# Side chains at the interface of a minibinder and thymidylate kinase

The target is a bacterial thymidylate kinase.

Target sequence: MVASIKQNKQKNKGLFITIEGIEGVGKSTAIGFLQAYLQEKGKSFLVTREPGGTEIAEAIRKLLLAHYNETMTQEAELLLMFASRAQHIAQVIKPALKDNKLILCDRFTDASFAYQGAGRGMPEAFIAALEKWVQGDLKPNLTILLDAPAKLGAQRAKHRGVSADRIELEQIQFFERARGCYLVRAKAEPDRFQVIDATQSLVQVKTKLTEIIDSLLQ

Starting binder sequence: GDEEEERELEAEEERFARQLELARSIGLSRGQLRTVYFLGIKSPSQALYLVRNLDATPEQKARAREAFERLFGDDDSDDAREVRALLDR

Computed backbone of the complex, before any changes:
């Protein structure tokens, strides 16, 4: 992992860094910290997100979120995610890498495997085919995975003195399937992933994030 | 120090819980709930997309209205005003 990143830096190319994790693990806090730290270091970088990041990609995000009287199929959802991704790669990611910028991207294709794949039950082969078609050889140089059990998001509901209802339990199961997929992918690509135990104190998480960035910038 | 950093994490957890509360209050299908869990409701514009054409009971709208204010109560944008108007009907 570190050697691959150093090699890319020595070739004077940009760095494509993705941040992954289920909701409620502190991902937004981590991104804010990384942004502030990179600014302090005086680095040329940008922060972006998926789906979104371009005019068309943001319109696709609207389509995904809007309420309809019909049910959006899993296929339509997946195709819209990849349409947004195709636009984002062409308009934002590749140009920034060509300009030797560091990209901090809030979710990427790992999230599609985690959510549309493991979460929704779509076959990984469909997602892999779209990945190959849309991304070609493009892969994140580094994926920071913030990992914690899904129940962290439910802890505030427990404070209200009522046990979790059926809908909250189904949420937890959905997030746990997605989390499981992230962990399987991290194990399969240990050179690309840095897994951070997000159950640690925020100080410990920030310390690890600093170590990762400092290693990249050397 | 440590107390301030813990408050930051708790605030993120509370925002996530409020997003889920809003999504559940408007009675979305399971498929749409999972989409909301994935994308989040991070602005009044996104909340507006969800509440347009919403077929919800007055009680669901009232609960969603309260949940919206907990997330976006200080937002006075045109989109926030429209969300309030749609949920007050």
């Amino acid at each position: 992992m570190v050697a691959s990143i150093k090699q890319n830096k020595q070739k004077n190319k940009g760095l494509f860094i993705t941040i992954e994790g289920i909701e409620g693990v502190g991902k937004s806090t981590a991104i804010g910290f990384l942004q502030a730290y990179l600014q302090e270091k005086g680095k040329s970088f940008l922060v972006t997100r998926e789906p979104g990041g371009t005019e068309i990609a943001e319109a696709i995000r609207k389509l995904l979120l809007a309420h309809y009287n019909e049910t959006m199929t899993q296929e339509a959802e997946l195709l819209l995610m990849f349409a947004s991704r195709a636009q984002h790669i062409a308009q934002v990611i590749k140009p920034a890498l060509k300009d030797n910028k560091l990209i901090l991207c809030d979710r990427f294709t790992d999230a599609s495997f985690a959510y549309q794949g493991a979460g929704r039950g779509m076959p990984e082969a469909f997602i892999a085919a779209l990945e190959k078609w849309v991304q070609g050889d493009l892969k994140p140089n580094l994926t920071i995975l913030l990992d914690a059990p899904a129940k962290l998001g439910a802890q505030r509901a427990k404070h209200r003195g009522v046990s979790a209802d059926r809908i909250e339990l189904e949420q937890i199961q959905f997030f746990e399937r997605a989390r499981g997929c992230y962990l399987v992918r991290a194990k399969a690509e240990p050179d690309r992933f840095q897994v951070i135990d997000a159950t640690q104190s925020l100080v410990q998480v920030k310390t690890k994030l600093t170590e990762i960035i400092d290693s990249l910038l050397q | 120090g440590d107390e301030e950093e813990e408050r930051e994490l708790e605030a993120e957890e509370e925002r996530f819980a409020r997003q889920l509360e809003l999504a559940r209050s408007i009675g979305l299908s399971r498929g749409q709930l999972r989409t909301v869990y994935f994308l989040g409701i991070k602005s009044p514009s996104q909340a507006l997309y969800l509440v347009r054409n919403l077929d919800a009971t007055p009680e669901q709208k009232a609960r969603a209205r309260e949940a919206f204010e907990r997330l976006f109560g200080d937002d006075d944008s045109d989109d926030a005003r429209e969300v309030r108007a749609l949920l007050d009907r």

Every structure and outcome described here is predicted, and none comes from a measurement.

## Binder helices 2 and 3 around target L65

The predicted binding outcome for L39->R with L50->F is a large loss against the parent sequence, meaning the best binder so far, here the starting one. In the parent, binder L39 in helix 2 nestles against target P51, L64 and L65, and its backbone hydrogen-bonds to target R61. Binder L50 in helix 3 also touches target L65. Arginine probably suits these nonpolar surroundings poorly, but the variant cannot be placed reliably, and either change could be responsible.

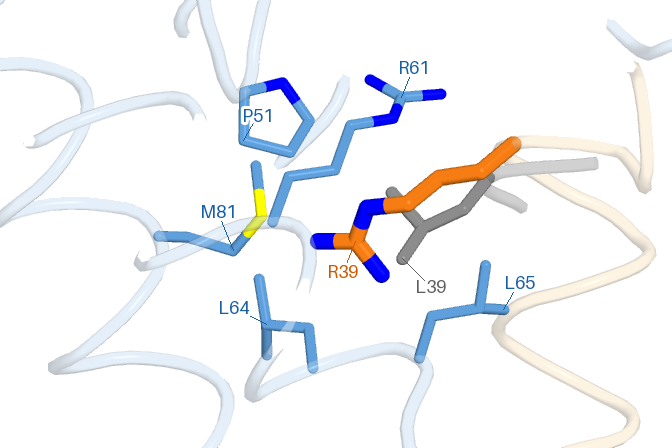
Binder L39->R, overlaid on the parent pose near target P51, R61, L64 and L65, with the old side chain gray, the new one orange and target residues blue. Here and below, any dashes link polar atoms that lie close in one sampled model; the text follows the consensus of the predictions, so the two can differ.

According to the structural model, Q32->R with R34->K greatly decreases binding. In the parent's helix 2, Q32 hydrogen-bonds to the backbone of target L65, while binder R34 rests on target F174, close to the like charges of target R120 and R177. Lysine keeps that positive charge and the new arginine adds another, which may be unwelcome. No dependable pose is available to confirm this.

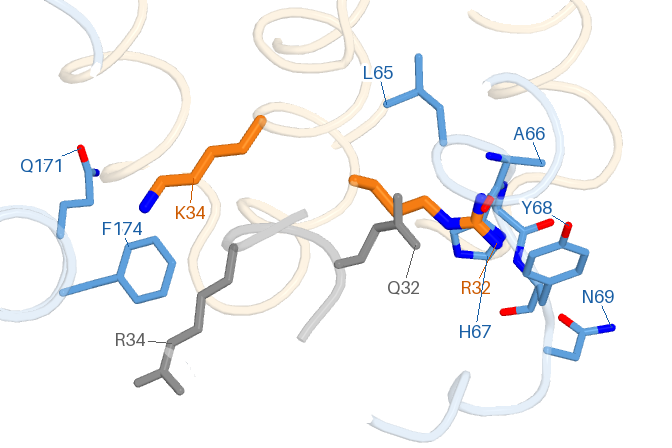
Binder Q32->R and R34->K, overlaid on the parent pose near target L65, H67, Q171 and F174.

The binder bearing Q32->R and L50->R is predicted to stick far worse than the parent sequence. Both original residues contact target L65, one by a hydrogen bond and one by packing. Two long, charged side chains plausibly disrupt that arrangement, although their placement is uncertain.

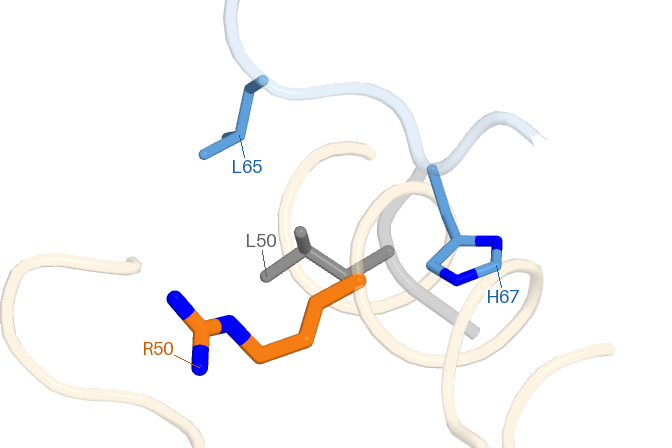
Binder L50->R, overlaid on the parent pose beside target L65 and H67.

## Binder helix 1 and the end of helix 2

For E12->S with L39->Y, the computed outcome against the parent sequence is a large loss. Binder E12 in helix 1 hydrogen-bonds to the target backbone from G26 through T29, and to the T29 side chain. A run of backbone amides is a classic site for an anion, and serine is short and neutral. Tyrosine meanwhile adds bulk at binder position 39. The bound arrangement is unresolved, as is each change's share of the loss.

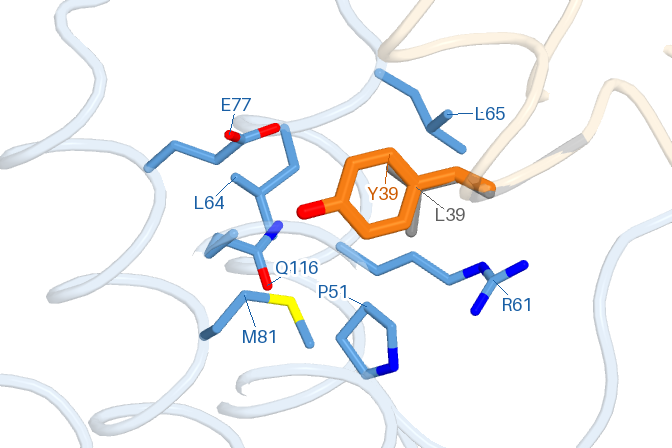
Binder L39->Y among target P51, R61, L64, L65 and M81.

In the model, G40->F sharply decreases binding. Binder G40, in the loop after helix 2, only grazes target L65, so lost contacts do not explain the result, and the variant has no trustworthy pose. The loop may need glycine's backbone freedom, or may lack room for a ring.

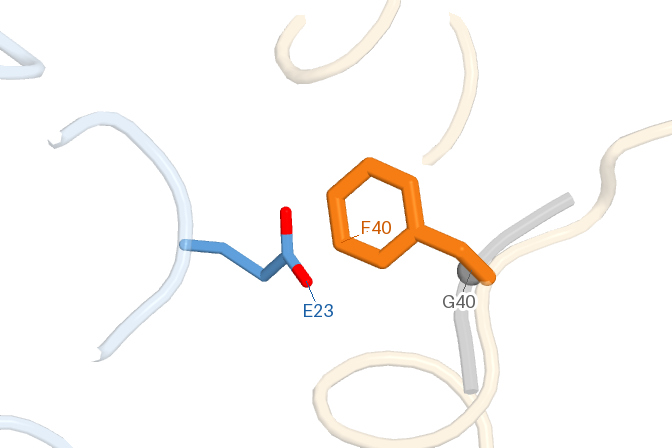
Binder G40->F with target E23.

With F16->R and Q46->E, the binder is expected to hold the target far less well than the parent sequence does. Binder F16 in helix 1 originally lies against target E23, G24, G153 and F175, and binder Q46 in helix 3 against target L65. Losing the aromatic packing is a possible cause, but a double change with no settled pose cannot establish that.

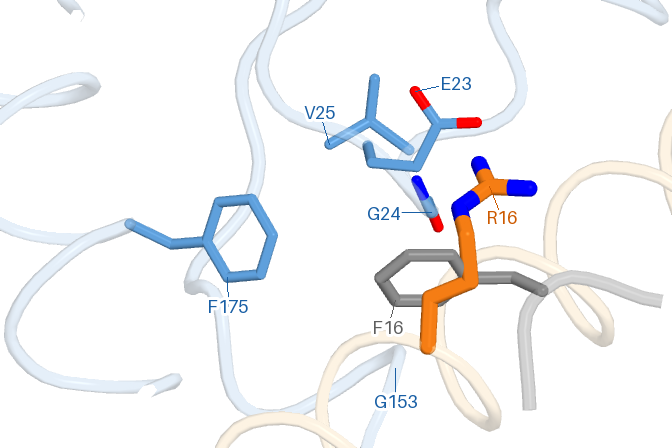
Binder F16->R, overlaid on the parent pose near target E23, G24, G153 and F175.

The predicted outcome for L39->Y alone is a loss relative to the parent sequence. The new contacts are uncertain, but the site formed by target P51, L64 and L65 appears to prefer leucine to a larger ring with a polar tip.

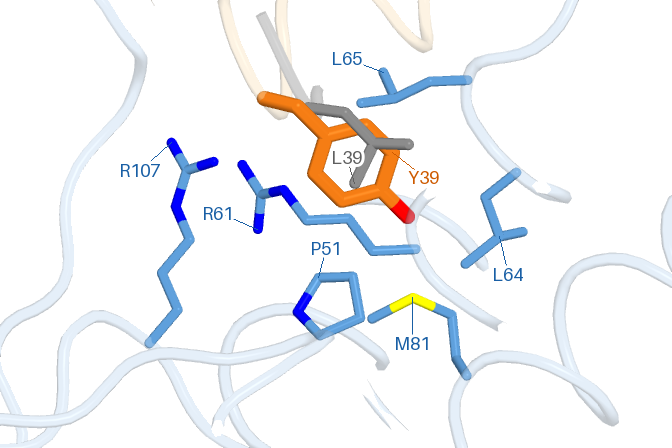
Binder L39->Y near target P51, L64, L65, M81 and R107.

The model indicates that E8->R with Y37->A decreases binding. Binder position 8, in helix 1, hardly reaches the target with either side chain. Binder Y37 in helix 2 covers target Q171 and F175, whereas alanine reaches only F175. Elsewhere, binder E13 gains a salt bridge to target K151 and binder L20 meets target L152, while binder L50 leaves target L65. The missing ring may cost more than these new contacts return, though its effect is not isolated.

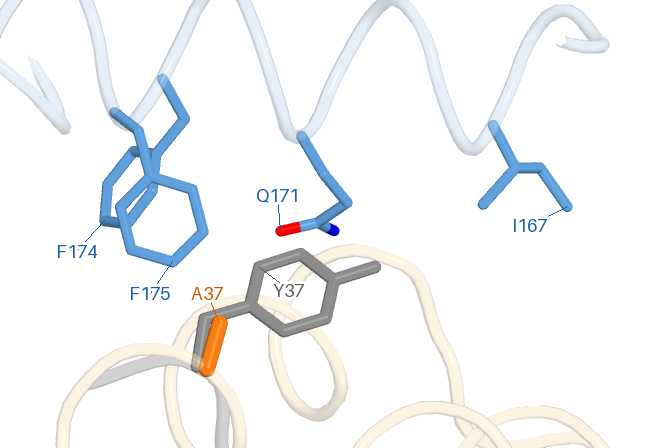
Binder Y37->A facing target I167, Q171, F174 and F175.

The binder carrying E12->F is predicted to stick much worse than the parent sequence. No reliable complex emerges, but phenylalanine cannot accept the hydrogen bonds that target G26 through T29 offer to glutamate. Because this change stands alone, it suggests that the network is an anchor.

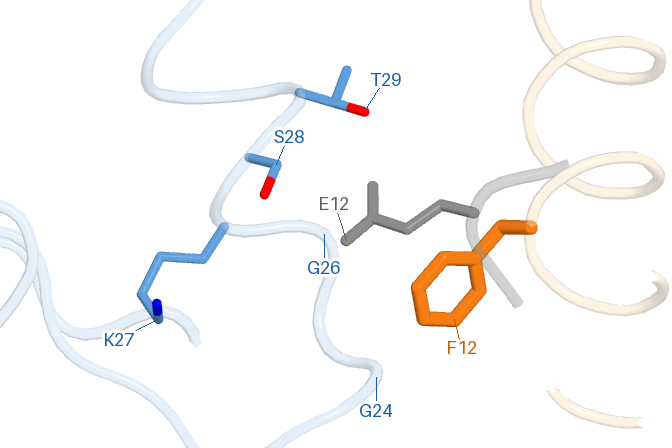
Binder E12->F beside target G24, G26, K27, S28 and T29.

Pairing E12->F with L39->R gives a large computed loss against the parent sequence. The variant gives up both the carboxylate at target G26 through T29 and the leucine against target P51, L64 and L65. Disturbing both sites may be why it finds no convincing pose.

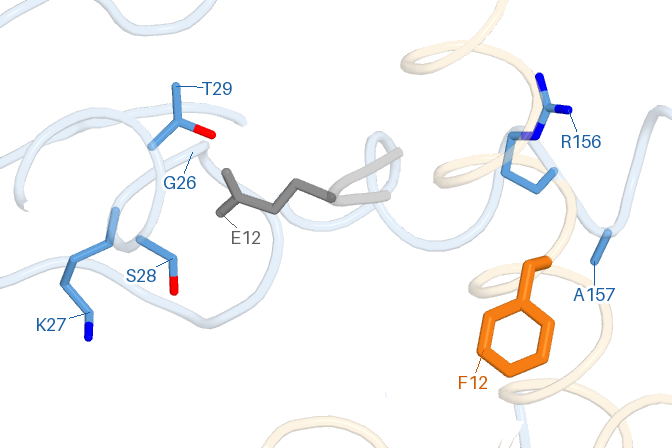
Binder E12->F, overlaid on the parent pose near target G26, K27, S28 and T29.

## Binder helix 3 and the target surface around R61 and K62

According to the model, G31->E with Y49->W decreases binding. In the parent, the backbone of G31 in helix 2 hydrogen-bonds to target R120. Binder Y49 in helix 3 leans on target K62 and A66 and shares a backbone hydrogen bond with target H67. Both replacements add bulk, but with the pose in doubt, crowding at either site is only a guess.

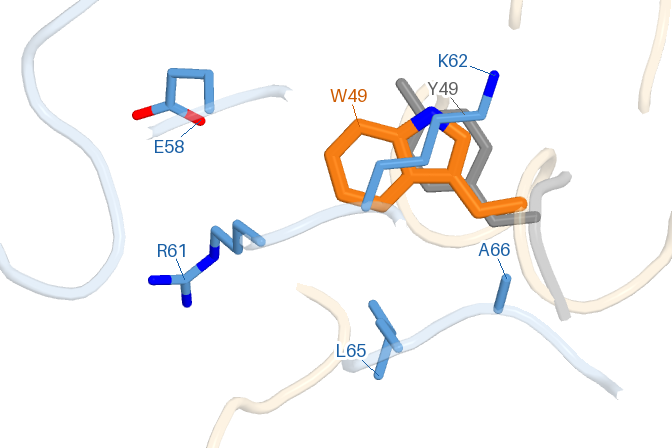
Binder Y49->W near target E58, R61, K62, L65 and A66.

The binder bearing Y49->D is predicted to stick about as well as the parent sequence. Aspartate keeps the packing against target K62 and A66 and the backbone bond to H67, and adds a salt bridge to K62. The ring therefore seems dispensable, yet the new ion pair brings no net benefit. The starting binder remains the parent.

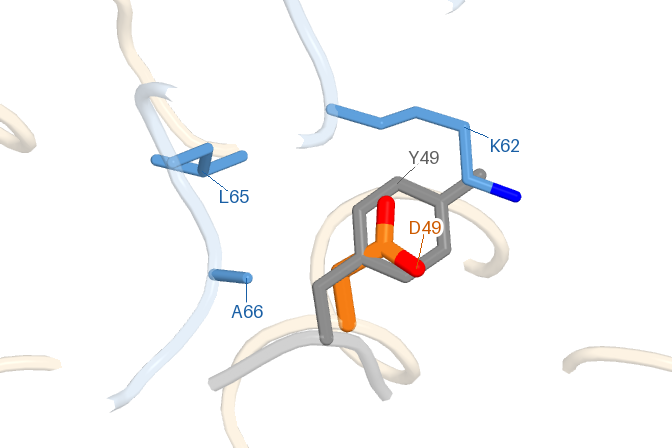
Binder Y49->D beside target K62, L65 and A66.

For Q46->E alone, the predicted outcome against the parent sequence is a large gain. Glutamate still touches target L65 and now forms salt bridges with target R49 and R61, which apparently outweigh repulsion from nearby target E58. Elsewhere, binder E13 pairs with target K151 and binder S45 hydrogen-bonds to target K62, while binder F38 and L50 lose contact with target A111 and L65, respectively.

The change is carried forward into the new parent sequence. It also points to F16->R as the likely cause of the earlier paired loss, showing how a harmful change can hide a helpful one.

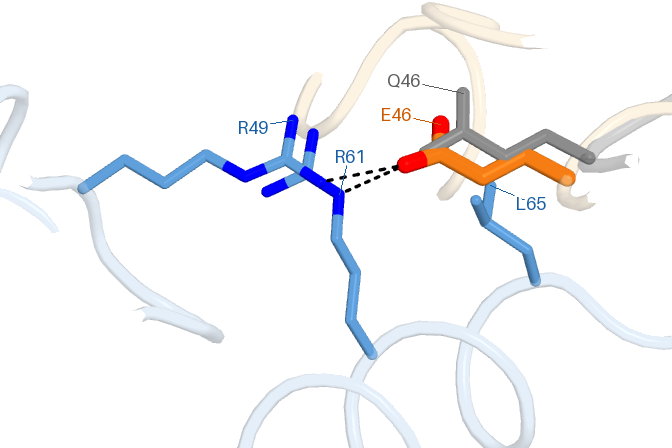
Binder Q46->E with target R49, R61 and L65.

## Binder helix 1 at target T29 and K206

In the structural model, E5->L with E12->Y greatly decreases binding. Leucine at binder position 5 keeps the contact with target L202 but loses the parent's salt bridge to target K206. Binder Y12 touches target G24 and hydrogen-bonds to its backbone, in place of glutamate's network with target K27, S28 and T29. Binder F16 and Y37 also lose packing against target F175 and F174, respectively. The loss probably reflects the missing carboxylates, although their shares cannot be separated.

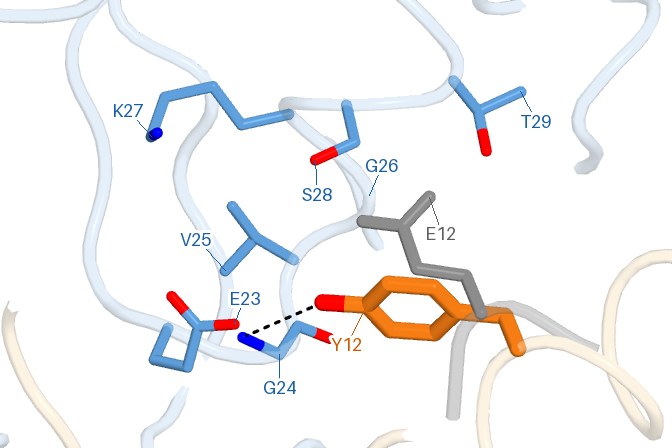
Binder E12->Y near target G24, G26, K27, S28 and T29.

## Binder helix 2 along target Y115, Q116 and R120

The binder bearing F38->Q and Y49->V is predicted to stick better than the parent sequence. Glutamine at binder position 38 gives up packing against target M81 and R107, keeps the Y115 contact and the backbone bond to R107, and gains a hydrogen bond to target Q116. In helix 3, binder V49 retains tyrosine's contacts and adds target L65, while binder S45 loses its bond to target K62. The new polar bond, the added nonpolar packing or both could explain the gain. Both changes join the parent sequence.

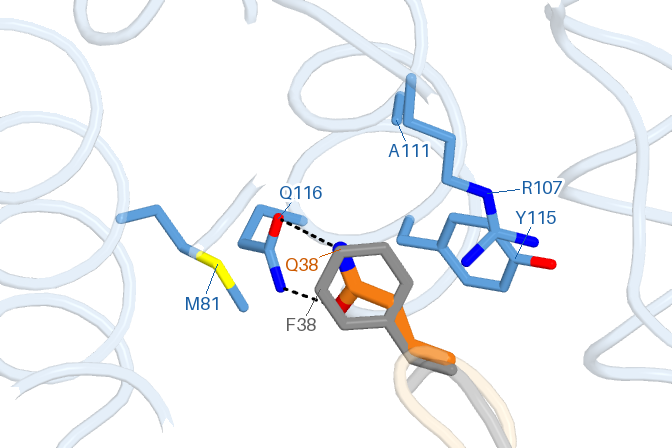
Binder F38->Q among target M81, R107, A111, Y115 and Q116.

The computed outcome for G31->A, compared with the parent sequence, is a wash. The hydrogen bond to target R120 uses the binder's backbone and survives, so the extra methyl group seems tolerated without adding anything. The change is not kept.

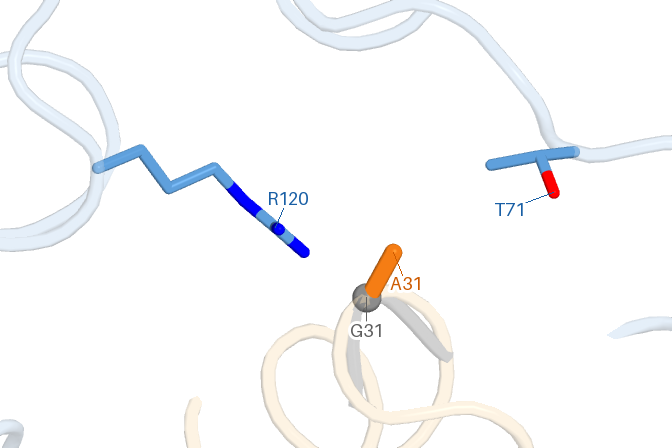
Binder G31->A near target T71 and R120.

## The interface as a whole

The best design overall carries Q46->E, F38->Q and Y49->V. It is predicted to bind far better than the starting binder, with a confidently modelled interface.

Final binder sequence: GDEEEERELEAEEERFARQLELARSIGLSRGQLRTVYQLGIKSPSEALVLVRNLDATPEQKARAREAFERLFGDDDSDDAREVRALLDR

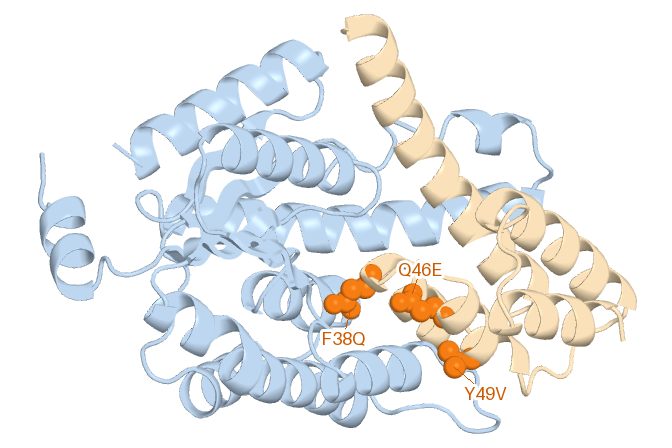
The final complex, with the target pale blue, the binder pale orange and the side chains that differ from the start as orange spheres.

The predictions favor carboxylates at two binder positions: E12, which accepts hydrogen bonds from target K27 through T29, and E46, which pairs with target R49 and R61. They also favor leucine at binder position 39, against target P51, L64 and L65, followed by glycine at 40. Aromatic residues at binder positions 16 and 37, near target F175, appear worth keeping, though that evidence comes from paired changes.

Glutamine at binder position 38 and valine at 49 are favored as a pair. Position 49 also tolerates aspartate, and position 31 accepts glycine or alanine. The predictions argue against an aromatic ring at binder position 12, added bulk at 39 or 40 and, less directly, arginine at 16, 32 or 50.